# Side-chain replacements in an antibody Fv against a SpoVT-AbrB domain protein

The target is a SpoVT-AbrB domain-containing protein from Actinomycetes, possibly a single domain of it.

Target sequence: MSDRQDDGIVRHGDWIGIGNEFTGVRLRKVFTPQGERLEIEVPKRGYRILLDAMQLEIVAAQDPERFSELFAVQFGSDEEDGN

Starting Fv, numbered sequentially along each chain: VH: EVQLVESGGGLVQPGGSLRLSCAASGLTSDVYKESWVRQAPGKGLEWVSVFAGGDKTANADSVKGRFTISRDNSKNTLYLQMNSLRAEDTAVYYCARDDLLTAEVVWGQGTTVTVSS VL: DIQMTQSPSSLSASVGDRVTITCRASQSIGIVVNWYQQKPGKAPKLLIYAASNLQSGVPSRFSGSGSGTDFTLTISSLQPEDFAIYYCQEDRLGSLTTTFGPGTKVDIK

Co-folded model of the target and the binder:
Amino acid sequence: MSDRQDDGIVRHGDWIGIGNEFTGVRLRKVFTPQGERLEIEVPKRGYRILLDAMQLEIVAAQDPERFSELFAVQFGSDEEDGN
Amino acid sequence: EVQLVESGGGLVQPGGSLRLSCAASGLTSDVYKESWVRQAPGKGLEWVSVFAGGDKTANADSVKGRFTISRDNSKNTLYLQMNSLRAEDTAVYYCARDDLLTAEVVWGQGTTVTVSS
Amino acid sequence: DIQMTQSPSSLSASVGDRVTITCRASQSIGIVVNWYQQKPGKAPKLLIYAASNLQSGVPSRFSGSGSGTDFTLTISSLQPEDFAIYYCQEDRLGSLTTTFGPGTKVDIK
Repeated sequence: MSDRQDDGIVRHGDWIGIGNEFTGVRLRKVFTPQGERLEIEVPKRGYRILLDAMQLEIVAAQDPERFSELFAVQFGSDEEDGN
Repeated sequence: EVQLVESGGGLVQPGGSLRLSCAASGLTSDVYKESWVRQAPGKGLEWVSVFAGGDKTANADSVKGRFTISRDNSKNTLYLQMNSLRAEDTAVYYCARDDLLTAEVVWGQGTTVTVSS
Repeated sequence: DIQMTQSPSSLSASVGDRVTITCRASQSIGIVVNWYQQKPGKAPKLLIYAASNLQSGVPSRFSGSGSGTDFTLTISSLQPEDFAIYYCQEDRLGSLTTTFGPGTKVDIK
């Protein structure tokens, strides 16, 4: 049972949830006319992205510190409504 | 449908103890936060305590050292052990469950704690 | 610790009016603000999460905006059932704690 702001999704797997004490992320494999994607969603924040296999290879190649840097930039740099 | 039912409220003297329970029912996810939030008569909402993944907990400064949050996963029941109660702890105590995978938030009906001599 | 303030503390408005309530955080918190409605004798009800996302089942006359330190809840056309107290809540990532604002009471004339 999927729906929603579909990006051409024609079918999908089941959601897998991953969480810790701060947040929860759900992900599933989806099929589009352009190929397979991993859908990643953070429902509490409204974040959502579809990644293909090339993008996932890039993710897998990162050092974990890269994500810590991204986290610091998101919380230490700008106000979203500051223009 | 997720439902939360608080119980264990009542009248207690200053310095006494009380244990609140919050029984959860329905289909729930494994990724959540469960909280106690209180509201003194005529006042606003005050966060009290949280139970989160990995058995992590936190308490508001106003109750630190006196209140302990815990959970019995086999019964899907959240607890708040309240010790050394004071008159200012008089409030309606709500439990709330925040499903981090669906953004659903459910609240109980509240249970009233009155601390007076 | 994050302190949350709300303005105004109370207001009265007529059915059909546009109502704006503001919430301010003591430091930048990104977009991690929720808005709750509470009617007398009832538990709070989530209206808006992550500053601007409408919770399922909430009428479209409710909307939220803001980021950083300043956040706004707007009711585009006030209805009689909107008589309530409205609370903002910060729920920032990386902390187990949360803070509610002091509340804004909305009375219908």

Nothing here was measured at the bench: all structures and all effects on binding are computed predictions.

## 1. Heavy-chain A52R + G53M

Heavy-chain A52R + G53M leaves predicted affinity about level with the starting design, which remains the reference. In CDR-H2, R52 keeps alanine's contact with target E21 and adds a hydrogen bond to its backbone, while M53 reaches target G19 and N20. However, the pose shifts and heavy-chain K33 loses target F22, which may cancel the gains.

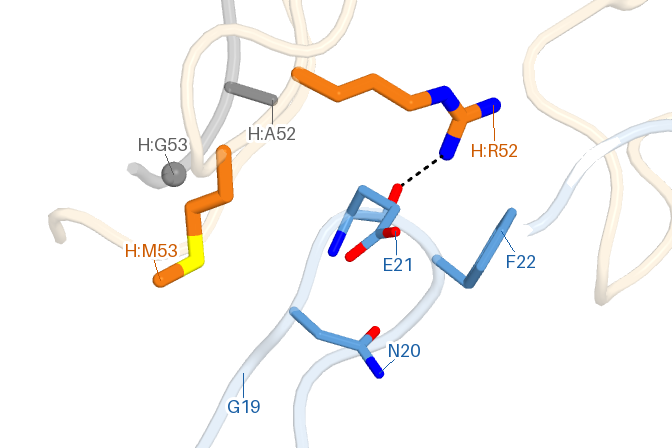
Heavy-chain A52R + G53M beside target G19 to F22, with old side chains gray, new ones orange and target residues blue. In every panel, a dashed line is a polar contact in that particular model; the discussion ignores those that don't recur across predictions.

## 2. Light-chain A50D + N53Q

Light-chain A50D + N53Q is strongly disfavored by the calculation and is dropped. In the reference, these CDR-L2 residues face target R45, A50 resting against it and N53 grazing it. An aspartate near an arginine sounds attractive, but the variant cannot be placed reliably on the target, so no new contacts explain the loss.

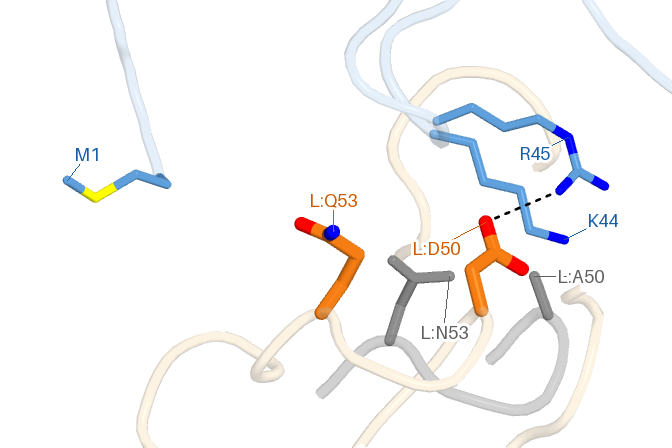
Light-chain A50D + N53Q with target K44 and R45.

## 3. Heavy-chain A52Q + light-chain S28L

Heavy-chain A52Q + light-chain S28L comes out far behind in the prediction, and the reference stands. A52 lies against target E21, whereas S28 has no lasting contact. Again the modelled pose is too uncertain to interpret. Simple crowding at position 52 is a poor explanation, since the larger arginine is tolerated in variant 1.

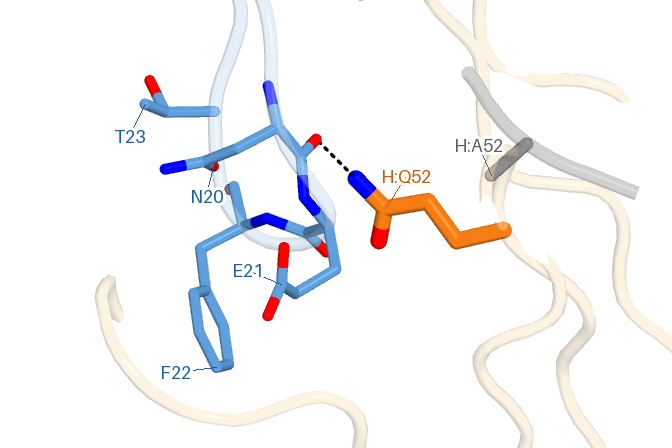
Heavy-chain A52Q with target N20 to T23.

## 4. Light-chain G94L + L96R

With light-chain G94L + L96R, predicted affinity hardly moves, and neither replacement is kept. In CDR-L3, L94 reaches target F71, while R96 exchanges leucine's packing against target E21 and F22 for a salt bridge to E21. Pairing charges means stripping away some of their water, so a new salt bridge need not outweigh the packing it replaces.

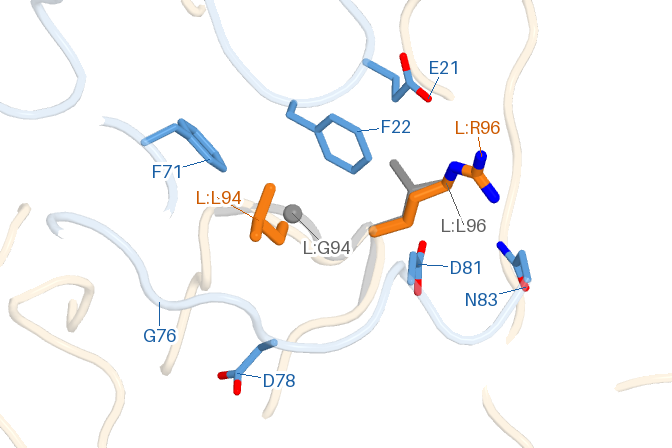
Light-chain G94L + L96R near target E21, F22 and F71, with the old binder laid onto the new pose.

## 5. Light-chain L93E

Predicted affinity increases with light-chain L93E, and this variant becomes the reference. The CDR-L3 leucine lies against target F22, T23, F71 and F75. Glutamate gives up the first two, retains F71 and F75, and adds a salt bridge to target R45 and a hydrogen bond to target Y47. This single replacement suggests a mixed site, where the carbon stem can meet aromatic rings while the carboxylate finds polar partners.

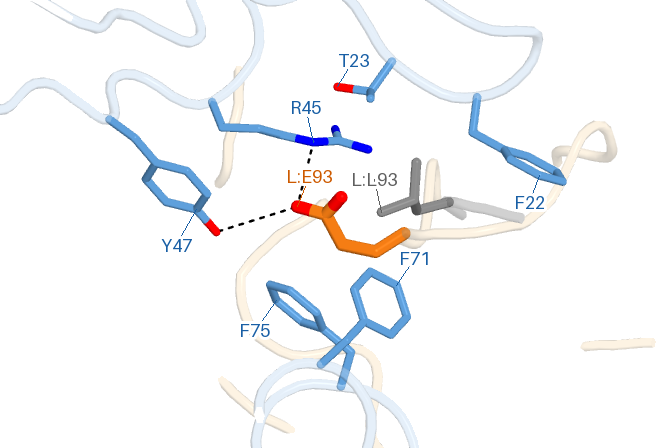
Light-chain L93E among target F22, T23, R45, Y47, F71 and F75.

## 6. Light-chain S28M + S95Y

The calculation is indifferent to light-chain S28M + S95Y, so the reference is unchanged. Position 28 makes no stable contact in either form, and tyrosine at 95 only brushes target F22, as serine does. Light-chain E93 gains packing against target R45, but the added bulk itself finds little to engage.

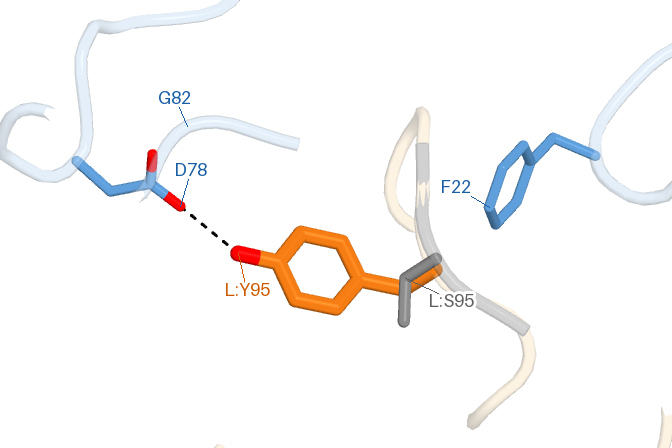
Light-chain S95Y with target F22, D78 and G82.

## 7. Light-chain Q55A + E93K

Light-chain Q55A + E93K decreases predicted affinity and is discarded. Position 55 has no regular target partner before or after. K93 retains only target F75, losing F71 and the polar bonds to R45 and Y47. Reversing the charge near an arginine is the likelier cause, although the replacements are not separated here.

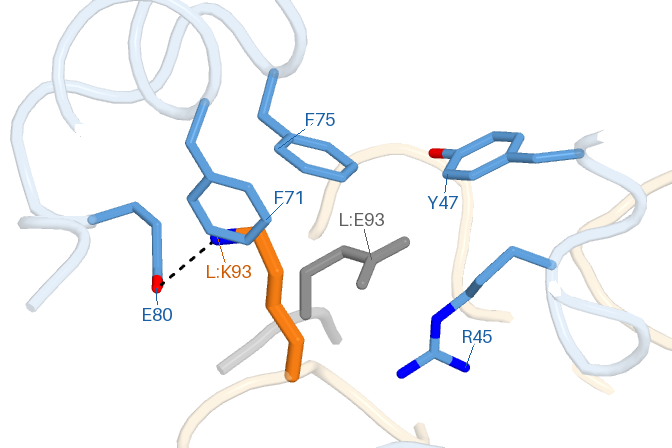
Light-chain E93K with target R45, Y47, F71 and F75.

## 8. Light-chain S28G + G94R

Light-chain S28G + G94R comes out about even in the prediction and is not retained. Position 28 still engages nothing, while R94 leans on target F71, which glycine only skims. Losses elsewhere may offset this: heavy-chain L100 and A103 leave target K44, and light-chain E93 loses its bond to target Y47, though it gains packing against R45.

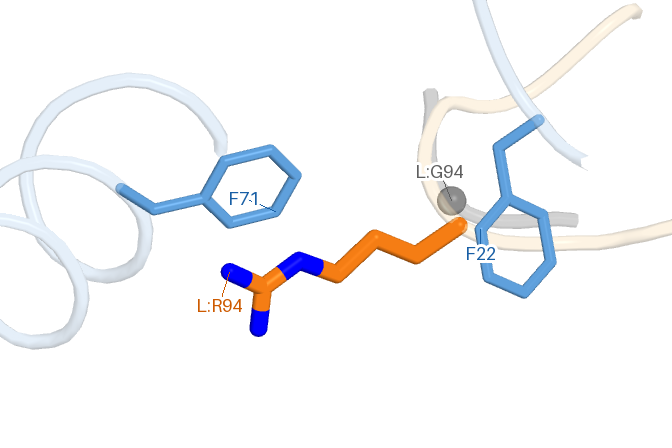
Light-chain G94R with target F22 and F71.

## 9. Heavy-chain L101I + light-chain G94A

The calculation disfavors heavy-chain L101I + light-chain G94A, and the reference holds. In CDR-H3, L101 covers target strand residues G17, G24 and V25; isoleucine keeps the glycines but trades V25 for R26. A94 meets target F71, as leucine and arginine do in variants that come out level. Suspicion therefore falls on isoleucine, whose branch near the backbone may fit this glycine-rich surface less well.

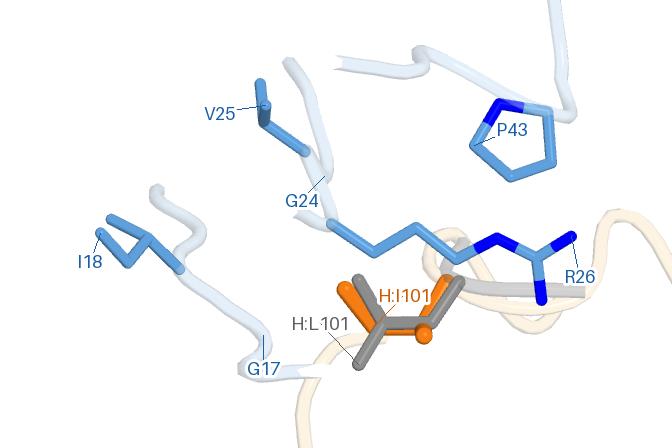
Heavy-chain L101I with target G17, G24, V25 and R26.

## 10. Heavy-chain G53L + light-chain N53R

Heavy-chain G53L + light-chain N53R comes out ahead in the prediction, and both replacements enter the reference. Where glycine only grazes target E21, leucine covers target G19 and N20. The light-chain arginine settles against target G46, replacing asparagine's faint contact with R45. Either added surface could help. Methionine makes the same heavy-chain contacts in variant 1 without a net gain, so leucine cannot simply take the credit.

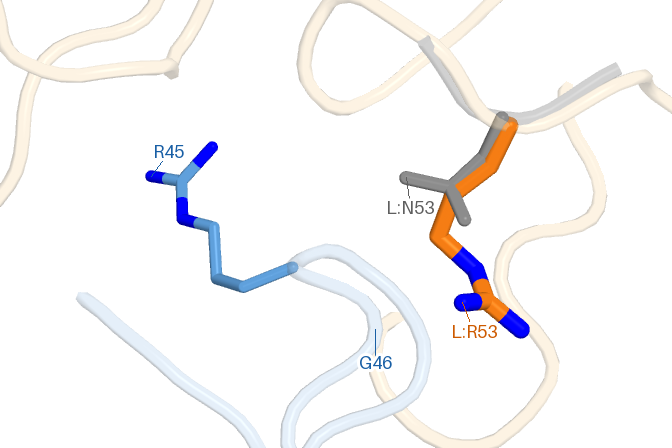
Light-chain N53R with target R45 and G46.

## 11. Heavy-chain A103D + light-chain L96R

Predicted affinity decreases with heavy-chain A103D + light-chain L96R, and the pair is set aside. A103 in CDR-H3 fits against target P43 and K44, whereas aspartate scarcely reaches them, although heavy-chain E104 gains a backbone hydrogen bond with K44. R96 forms a salt bridge with target E21 and keeps F22. Since L96R is tolerated in variant 4, aspartate is the likelier problem: it sacrifices packing without forming a salt bridge to the lysine.

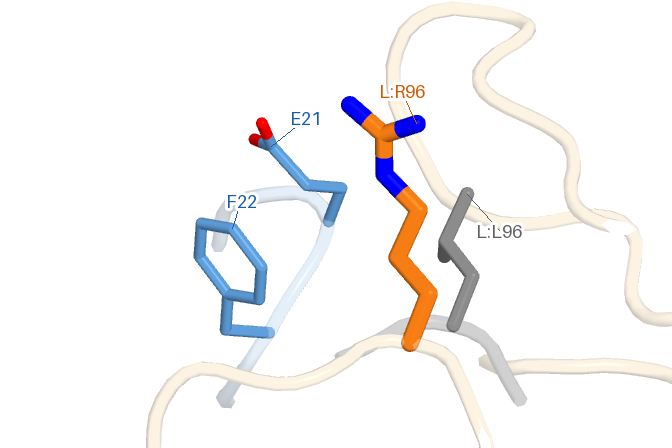
Light-chain L96R with target E21 and F22.

## 12. Heavy-chain D98I + light-chain S95P

Heavy-chain D98I + light-chain S95P sharply decreases predicted affinity and is rejected. Isoleucine loses both the packing and the salt bridge of D98 with target K44, and heavy-chain K33 now lies near that like charge. P95 loses a slight contact with target F22, and light-chain D91 loses its salt bridge and backbone hydrogen bond to target R45. Both basic target residues thus lose an acidic partner, plausibly explaining the large drop; proline may contribute by reshaping CDR-L3.

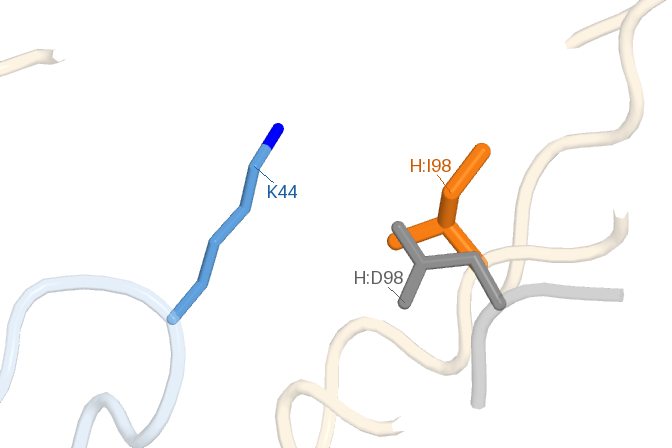
Heavy-chain D98I with target K44.

## 13. Heavy-chain K33R + E34M

Heavy-chain K33R + E34M is neither favored nor disfavored by the calculation, leaving the reference in place. In CDR-H1, R33 gives up lysine's contact with target F22 and approaches the positive target residues K44 and R45. Position 34 has no consistent contact either way. These changes look unhelpful, and the contacts do not explain why they are tolerated.

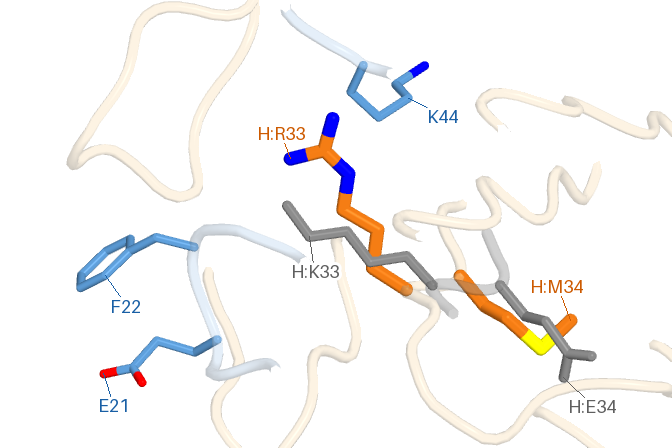
Heavy-chain K33R + E34M with target E21, F22 and K44.

## 14. Heavy-chain K33R + light-chain E93L

Heavy-chain K33R + light-chain E93L falls behind in the prediction and is not kept. R33 again sits near target K44. L93 recovers target F22 and T23 but surrenders the bonds to R45 and Y47. As K33R is tolerated in variant 13, the loss probably comes from removing glutamate, in agreement with variants 5 and 7.

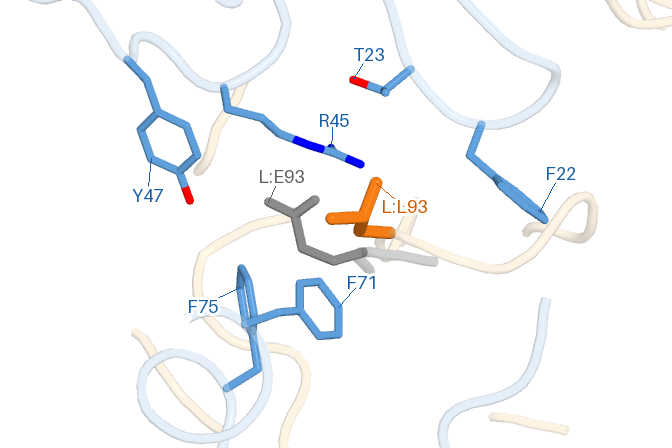
Light-chain E93L among target F22, T23, R45, Y47, F71 and F75.

## 15. Light-chain I29F + R53I

The calculation favors light-chain I29F + R53I, which becomes the reference. I29 in CDR-L1 has no stable target contact, but phenylalanine reaches target F75 and G76, at the end of a helix. I53 only brushes target R45 and G46, loosening arginine's contact with G46. The new aromatic packing is the more plausible source of the gain, though no variant isolates it.

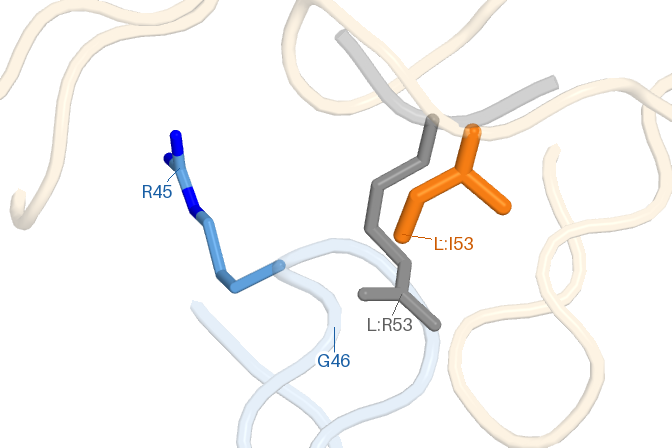
Light-chain R53I with target R45 and G46.

## 16. Light-chain I31L + Q55A

Light-chain I31L + Q55A leaves predicted affinity essentially unchanged and is not carried forward. Neither position holds a steady contact in the reference. L31 merely grazes target R45 and A55 finds no partner, so the interface changes little.

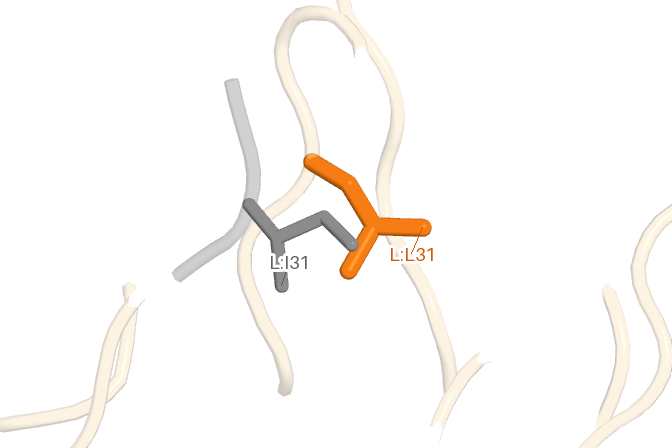
Light-chain I31L, with no target residue close enough to draw.

## 17. Heavy-chain E34M

Heavy-chain E34M alone roughly ties with the reference in the prediction and is not adopted. Neither glutamate nor methionine engages the target here, which probably explains why removing the charge matters so little.

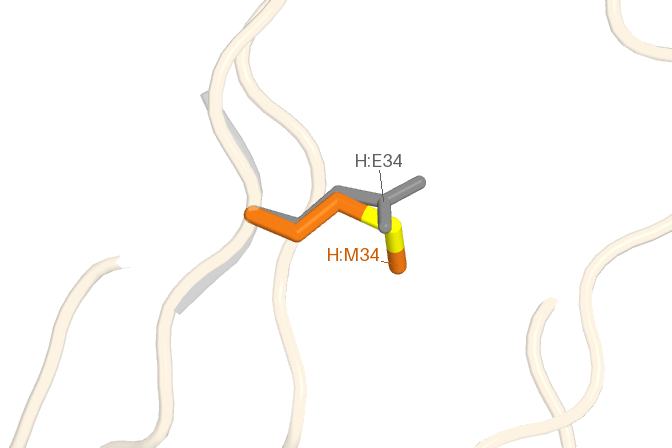
Heavy-chain E34M, with no target residue within drawing range.

## The resulting design

The best design carries heavy-chain G53L and light-chain I29F + N53I + L93E. It comes out far ahead of the start in the prediction, with moderate confidence in its modelled interface.

Final sequence: VH: EVQLVESGGGLVQPGGSLRLSCAASGLTSDVYKESWVRQAPGKGLEWVSVFALGDKTANADSVKGRFTISRDNSKNTLYLQMNSLRAEDTAVYYCARDDLLTAEVVWGQGTTVTVSS VL: DIQMTQSPSSLSASVGDRVTITCRASQSFGIVVNWYQQKPGKAPKLLIYAASILQSGVPSRFSGSGSGTDFTLTISSLQPEDFAIYYCQEDREGSLTTTFGPGTKVDIK

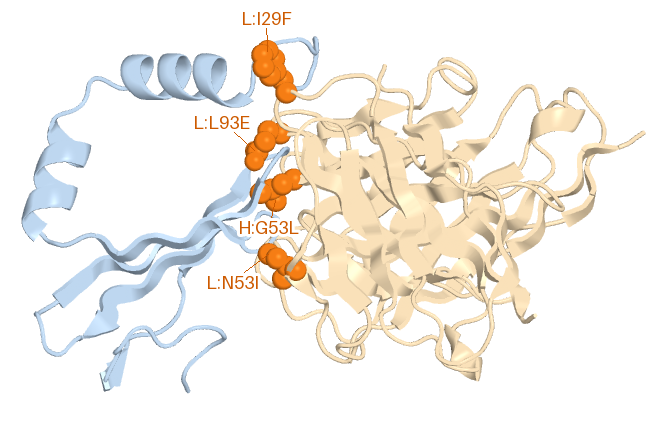
The whole final complex, with the target pale blue, the binder pale orange and side chains that differ from the start as orange spheres.

## What this target wants from a binder

The predictions favor well-placed acids around target K44 and R45: heavy-chain D98 for the lysine, and light-chain D91 and E93 for the arginine. E93, which also bonds to target Y47, has the clearest support.

Around these charges, the favored design uses nonpolar packing. Heavy-chain L101 and L53 cover target strand glycines, light-chain F29 meets target F75, and light-chain L96 meets target E21 and F22. Small alanines at heavy-chain 103 and light-chain 50 sit against target K44 and R45 respectively. These preferences are less certain, because they come from paired replacements.

The predictions argue against removing the paired acids, replacing those alanines with aspartate merely because a positive charge is near, or treating isoleucine as equivalent to heavy-chain L101. They offer little reward for side chains that remain out of reach of the target.